The target is [ribosomal protein bS18]-alanine N-acetyltransferase: MRKSMMDIQLRKATLADLDGIMEVEVQSFTLPWSREAFYNEFVKNHFAVYFVLEDKERIIGYCGVWLVVDEAHITNIAVLPEYRGQKLGELLLRSMMEFASESGAKSMTLEVRVSNTIAQSLYKKLGFFEGGIRKNYYSDNQEDALVMWVNL

The starting binder is a nanobody: QLQLVESGGGLVQAGGSLRLSCTASGFGKAMGWFRQGPGKEREFVASINTNDGSTNYADSVKGRFTISRDNAKNTLYLQMNSLKSEDTAVYYCAASEANPGRFVGIEEFWHYWGKGTRVTVSS

Predicted structure:
Amino acid sequence: MRKSMMDIQLRKATLADLDGIMEVEVQSFTLPWSREAFYNEFVKNHFAVYFVLEDKERIIGYCGVWLVVDEAHITNIAVLPEYRGQKLGELLLRSMMEFASESGAKSMTLEVRVSNTIAQSLYKKLGFFEGGIRKNYYSDNQEDALVMWVNL
Amino acid sequence: QLQLVESGGGLVQAGGSLRLSCTASGFGKAMGWFRQGPGKEREFVASINTNDGSTNYADSVKGRFTISRDNAKNTLYLQMNSLKSEDTAVYYCAASEANPGRFVGIEEFWHYWGKGTRVTVSS
């Protein structure tokens, strides 16, 4: 009964969320970032901001951004596989776009696999447009990335 | 954890050449060189995308310095030619797990750092 009821909360991440973010990361990417890389994001990278989705006390998704002057660059966005298909990735990105805009960002950019038509369609729905191709961007299979932009 | 160890620094006359090496326990998605001159902030020198081999250089070294790598040896190189006194600095090897883009020039992009090797260019 309790496990069938979700209680999704969105909030800004802190260093205490590192282990939960790592769980999402290793389940989401073929070449996950290390724990040390995320630690450096929280401790040393003054441009970095992370949001997490929490179901009760479990971290089930995250989104990261670098806010540099008036530009925002999404570093990663991921949701645990068992929580996908419920628009939680959309919730994360919309919330980050709002936060970035309120923080003075005038534009946001991201990279997405050219094969990931589902994510691309979501980004276009949110107002992102195609900005170019980065060849062989993804090291696991040498796939190109589509660079996408939005005005905030 | 990536570990980075620089070598090849030393004293060289202006106009001369020097090659720095950085032995790594593995490569990140980006590898690069920074330097810190006397009384200055640490600054970007060069980067290489380990996936496609594309490079970026600071304007002050473009045409004189070449970044390269040997994947079999997990070694990054910086070939420095036509050295000037203003190239005197401690040179740092750096690595990032983030994909290289327009932010390679800022220190926050780089997740791992070596301890540095000193280069002194004499007149």

The site spans a helix and its flanking loops (target L31 to F47), strands carrying W66, V68, E71 and H73, and the stretch from R134 to Q142. Numbering runs sequentially along each chain, with no antibody scheme. All structures and binding outcomes here are computed, not measured. Each variant is compared with the template, the best design so far.

In which direction does F109S push predicted binding? Downward. F109, in the binder's CDR3 loop, rests against target W66. With serine, the binder has no reliable placement, probably because a small polar side chain cannot replace that hydrophobic contact.

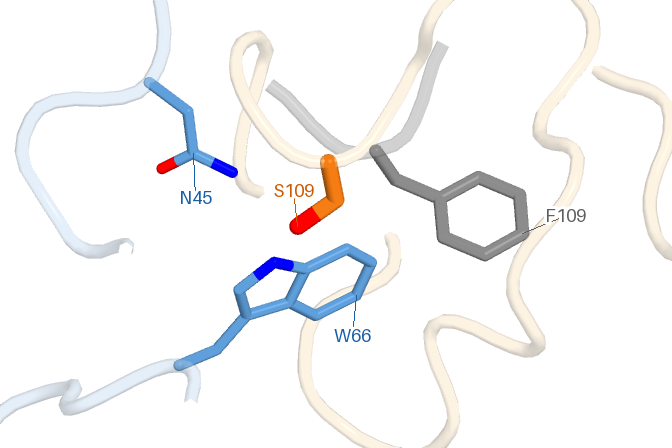
F109S beside target N45 and W66, with the old side chain gray, the new one orange and target residues blue. Dashes in these pictures mark polar contacts in a single prediction; some don't hold up in repeat predictions, and the text doesn't count them.

Would F103W make a stronger or weaker candidate? Neither; it is predicted to be about equivalent. The larger CDR3 ring still meets target W66 and V68 but leaves H73. The template stays.

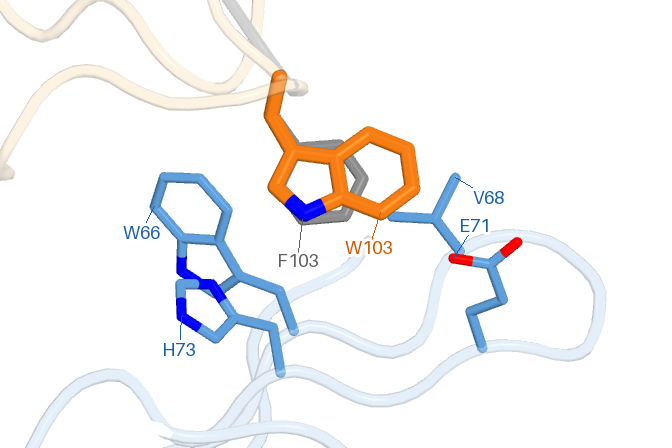
F103W with target W66, V68, E71 and H73.

How do N51Q and E97H alter modelled recognition? It worsens sharply. Binder N51, in CDR2, hydrogen-bonds to target N136 and Q142, while E97, in CDR3, bonds to target W33 and S34. The variant cannot be positioned with confidence, and either mutation could be responsible.

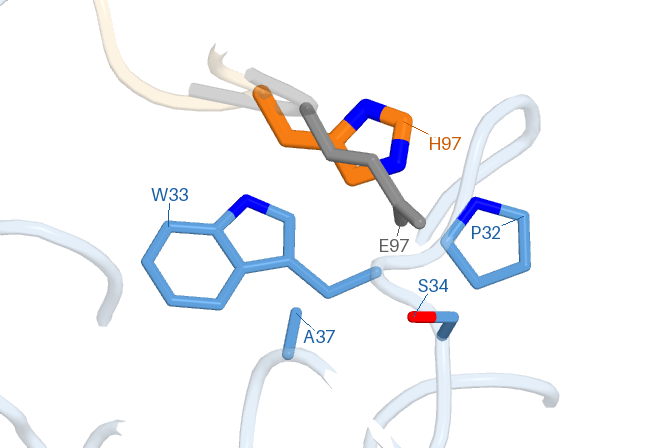
E97H with target W33, S34 and A37.

Which way does F109L move predicted binding? Far upward. Leucine keeps target W66 and also reaches F47, suggesting that a branched hydrophobic side chain fits these aromatics better. Binder K29 and N51 gain packing against target Y137, although binder E97 loses its hydrogen bonds. This becomes the template.

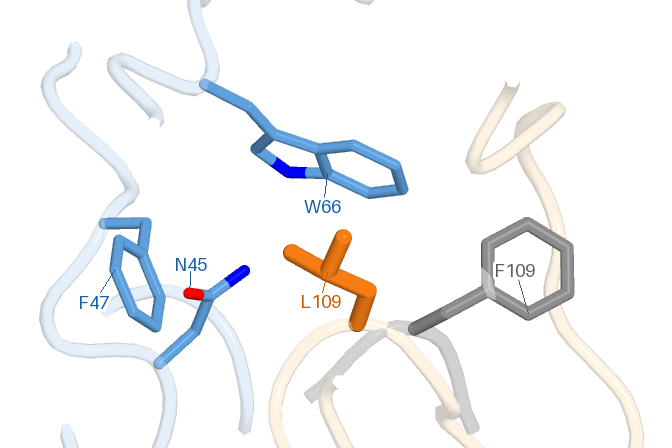
F109L with target N45, F47 and W66.

Is N51G with N99D a stronger or weaker candidate? Stronger, the prediction suggests. Glycine gives up hydrogen bonds to the target backbone at N136 and Y137. But where binder N99 only grazes target R134, the negative aspartate forms a salt bridge, and binder S54 bonds to the same arginine. That plausibly outweighs the loss, though neither mutation is tested alone. Both are kept.

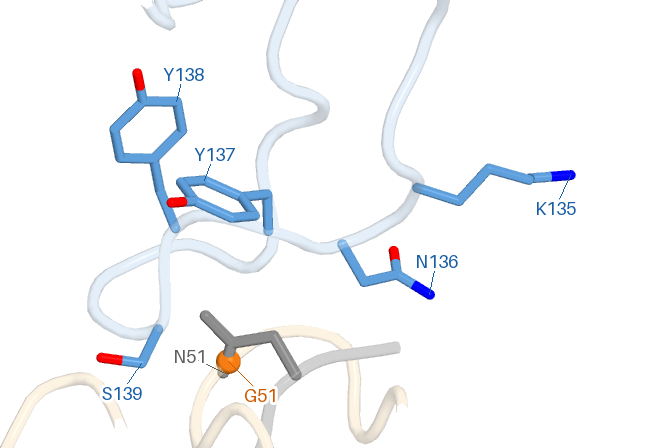
N51G along target K135 to S139.

What do G51V and Y112R do to modelled recognition? It becomes much worse. Valine adds packing against target N136 and Y137, but arginine, at the end of CDR3, loses tyrosine's hydrogen bond to target S34 and its contact with E36. Binder Q1 also releases E36, and binder D52 loses its salt bridge to target R134.

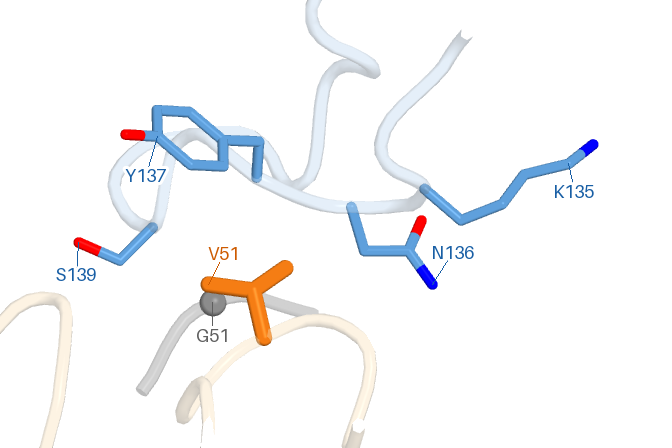
G51V with target N136, Y137 and S139.

Where do A30R and D99G send predicted binding? Downward. Glycine removes the salt bridge to target R134, and the new CDR1 arginine, replacing an unengaged alanine, puts positive charge beside it. Binder D52 and S54 lose their bonds to R134 too. A charge mismatch is the likely explanation.

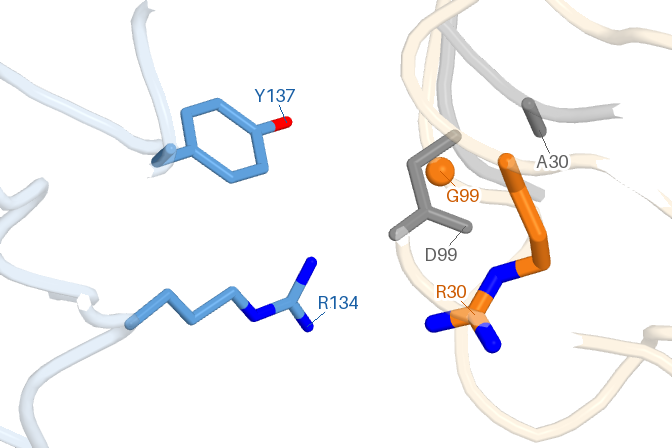
D99G and A30R with target R134 and Y137.

Would E97N with Y112L bind more strongly or more weakly? Much more weakly, by prediction. Asparagine still lies against target W33, but leucine, lacking tyrosine's ring and hydroxyl, holds neither S34 nor E36. Binder Q1 again leaves E36. This casts suspicion on replacing Y112 without isolating it.

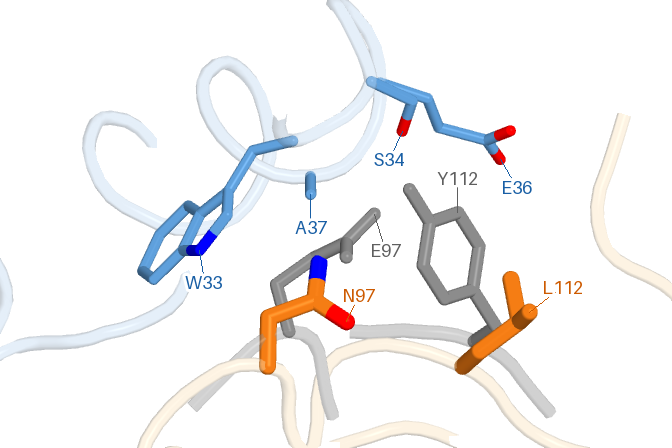
E97N and Y112L with target W33, S34, E36 and A37.

How does Y112H affect modelled recognition? It is essentially unchanged. Histidine stays against target E36 and hydrogen-bonds to it in place of S34, so a polar ring may be what this position needs. The template keeps tyrosine.

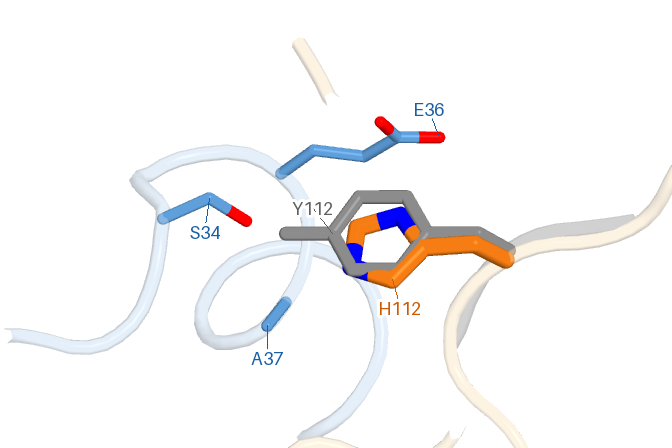
Y112H with target S34, E36 and A37.

In which direction do K29L and F103L push predicted binding? Steeply downward. Binder K29, in CDR1, lies along target Y137 and bonds to its backbone, while binder F103 covers target V68 and E71. Neither leucine finds a lasting contact. The whole binder shifts, and its L109 parts from target F47.

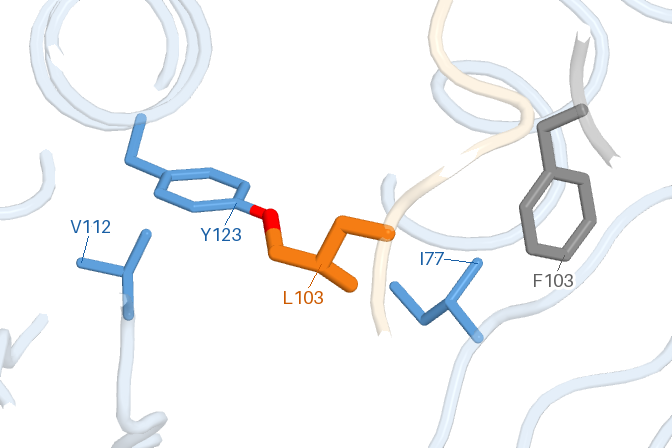
F103L with target I77, V112 and Y123, the old binder laid onto the new pose.

Do G51D and E97D make a stronger or weaker candidate? Far weaker, according to the prediction. Locally, little explains it: binder D51 gains packing on target Y137, and the shorter D97 keeps target W33 and adds A37. The cost may lie elsewhere, as binder D52 and S54 lose their bonds to target R134, and binder Q1 its bond to target E36.

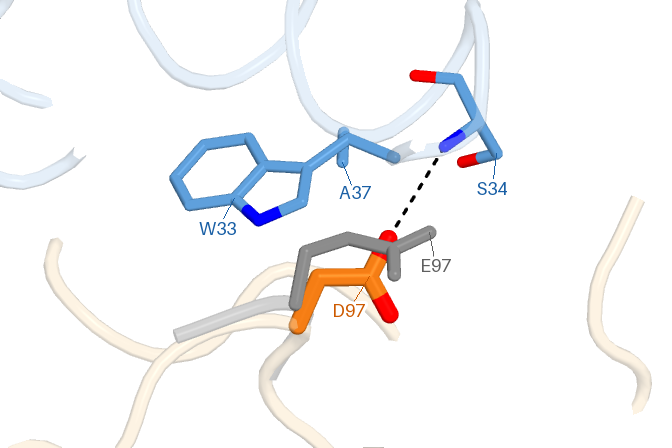
E97D with target W33, S34 and A37.

How do G28A and F103W change modelled recognition? It improves. Tryptophan keeps target V68 and E71 and extends to H73, while binder position 28, in CDR1, has no stable contact before or after. Since F103W alone was neutral earlier, the gain could depend on the alanine or on the changed template. Both mutations carry forward.

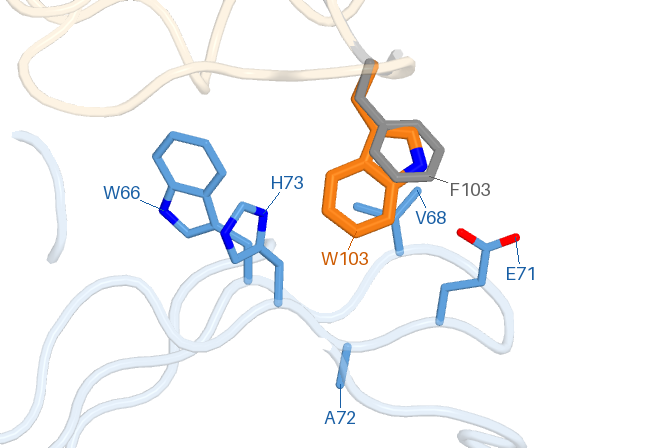
F103W with target W66, V68, E71 and H73.

Which way do F27M and W103I move predicted binding? Far downward. Binder F27, in CDR1, sits against target L31 and S139, whereas methionine only brushes S139. Isoleucine keeps target V68 but loses E71 and H73. Broad aromatic rings seem to cover these surfaces better.

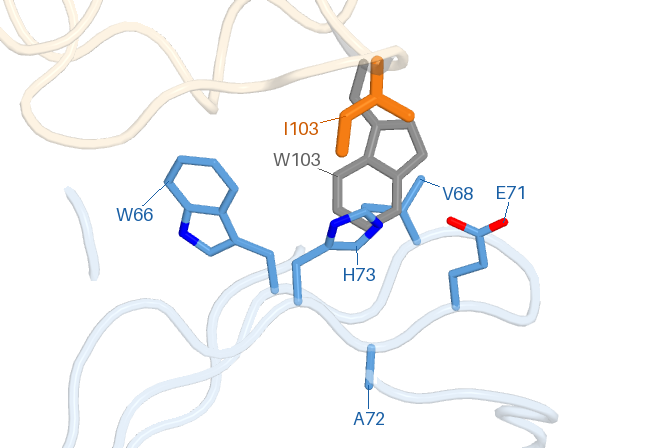
W103I with target V68, E71 and H73.

Would T50R with S96G be stronger or weaker? Weaker, as computed. In CDR2, arginine merely skims target S139, as threonine does, and in CDR3, glycine loses serine's faint touch on target W66. These small changes explain little, though binder K29 also loses its bond to the target's Y137 backbone.

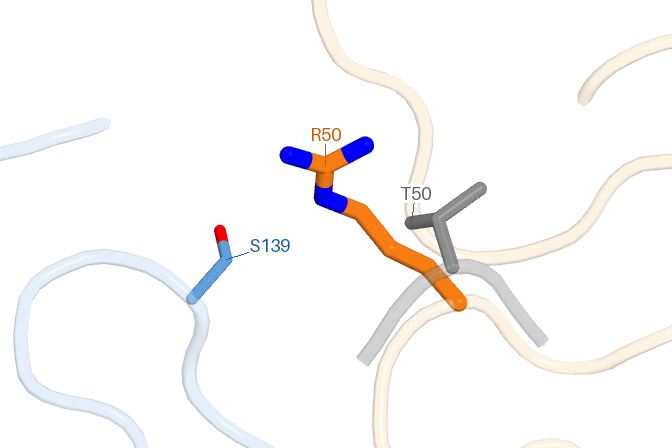
T50R with target S139.

What happens to modelled recognition with N49V and D52G? It stays about level. In CDR2, valine settles against target Y137, which asparagine hardly reaches. Glycine trades the salt bridge to target R134 for a backbone hydrogen bond with N136, and binder S54 also releases R134. Gains and losses may cancel, and the template stands.

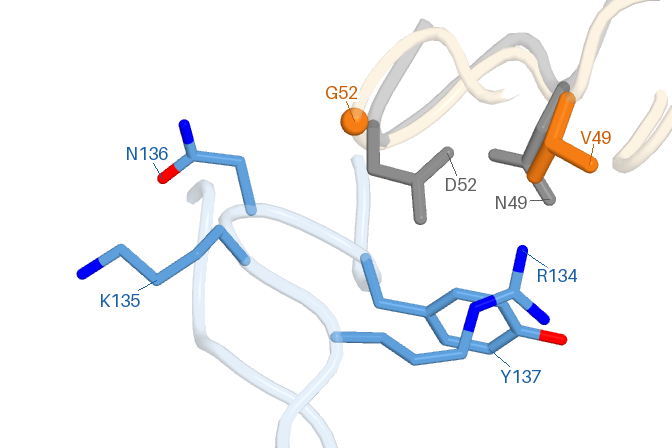
D52G and N49V along target R134 to Y137.

Where do S96G and E108Q take predicted binding? Sharply downward. Binder E108, in CDR3, nestles against target N45, H46 and F47 and hydrogen-bonds to H46, while binder S96 only grazes target W66. The variant has no dependable pose. Losing the charge may matter, as may glycine's flexibility, but the two are not separated.

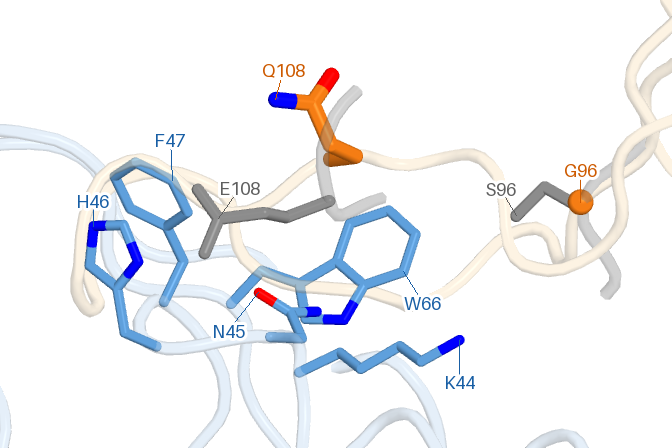
E108Q and S96G with target N45, H46, F47 and W66, the variant laid onto the earlier design's pose.

The best design carries G28A, N51G, N99D, F103W and F109L, and is predicted to bind far better than the start: QLQLVESGGGLVQAGGSLRLSCTASGFAKAMGWFRQGPGKEREFVASINTGDGSTNYADSVKGRFTISRDNAKNTLYLQMNSLKSEDTAVYYCAASEADPGRWVGIEELWHYWGKGTRVTVSS

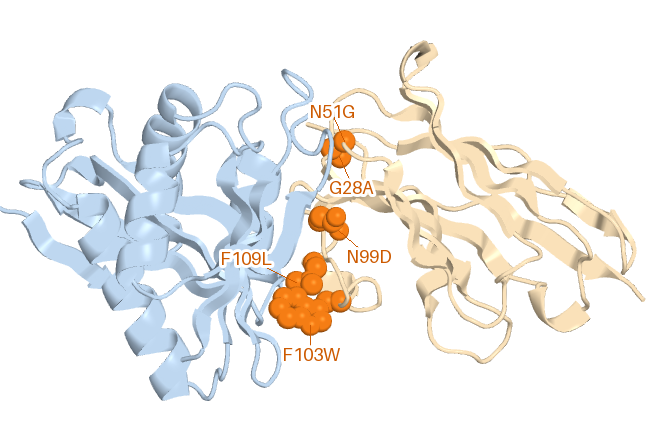
The final complex, with the target pale blue, the binder pale orange and side chains that differ from the start as orange spheres.

For this target, the predictions favor a hydrophobic CDR3 core with polar anchors around it. The clearest preference is leucine at binder 109, against target F47 and W66. A large aromatic at binder 103 suits target V68, E71 and H73, and a hydrogen-bonding ring at binder 112, tyrosine or histidine, suits the area around target E36. Target R134 appears to welcome acidic and polar partners, here binder D99, D52 and S54, although D52 can go when N49V accompanies the change.

On the less direct evidence of paired mutations, the predictions also favor keeping the binder's aromatic F27 against target L31, its K29 along target Y137, and its glutamates E97 and E108 at target W33 and H46. They disfavor serine at binder 109, aliphatic replacements for the rings at 103 and 112, and positive charge beside target R134.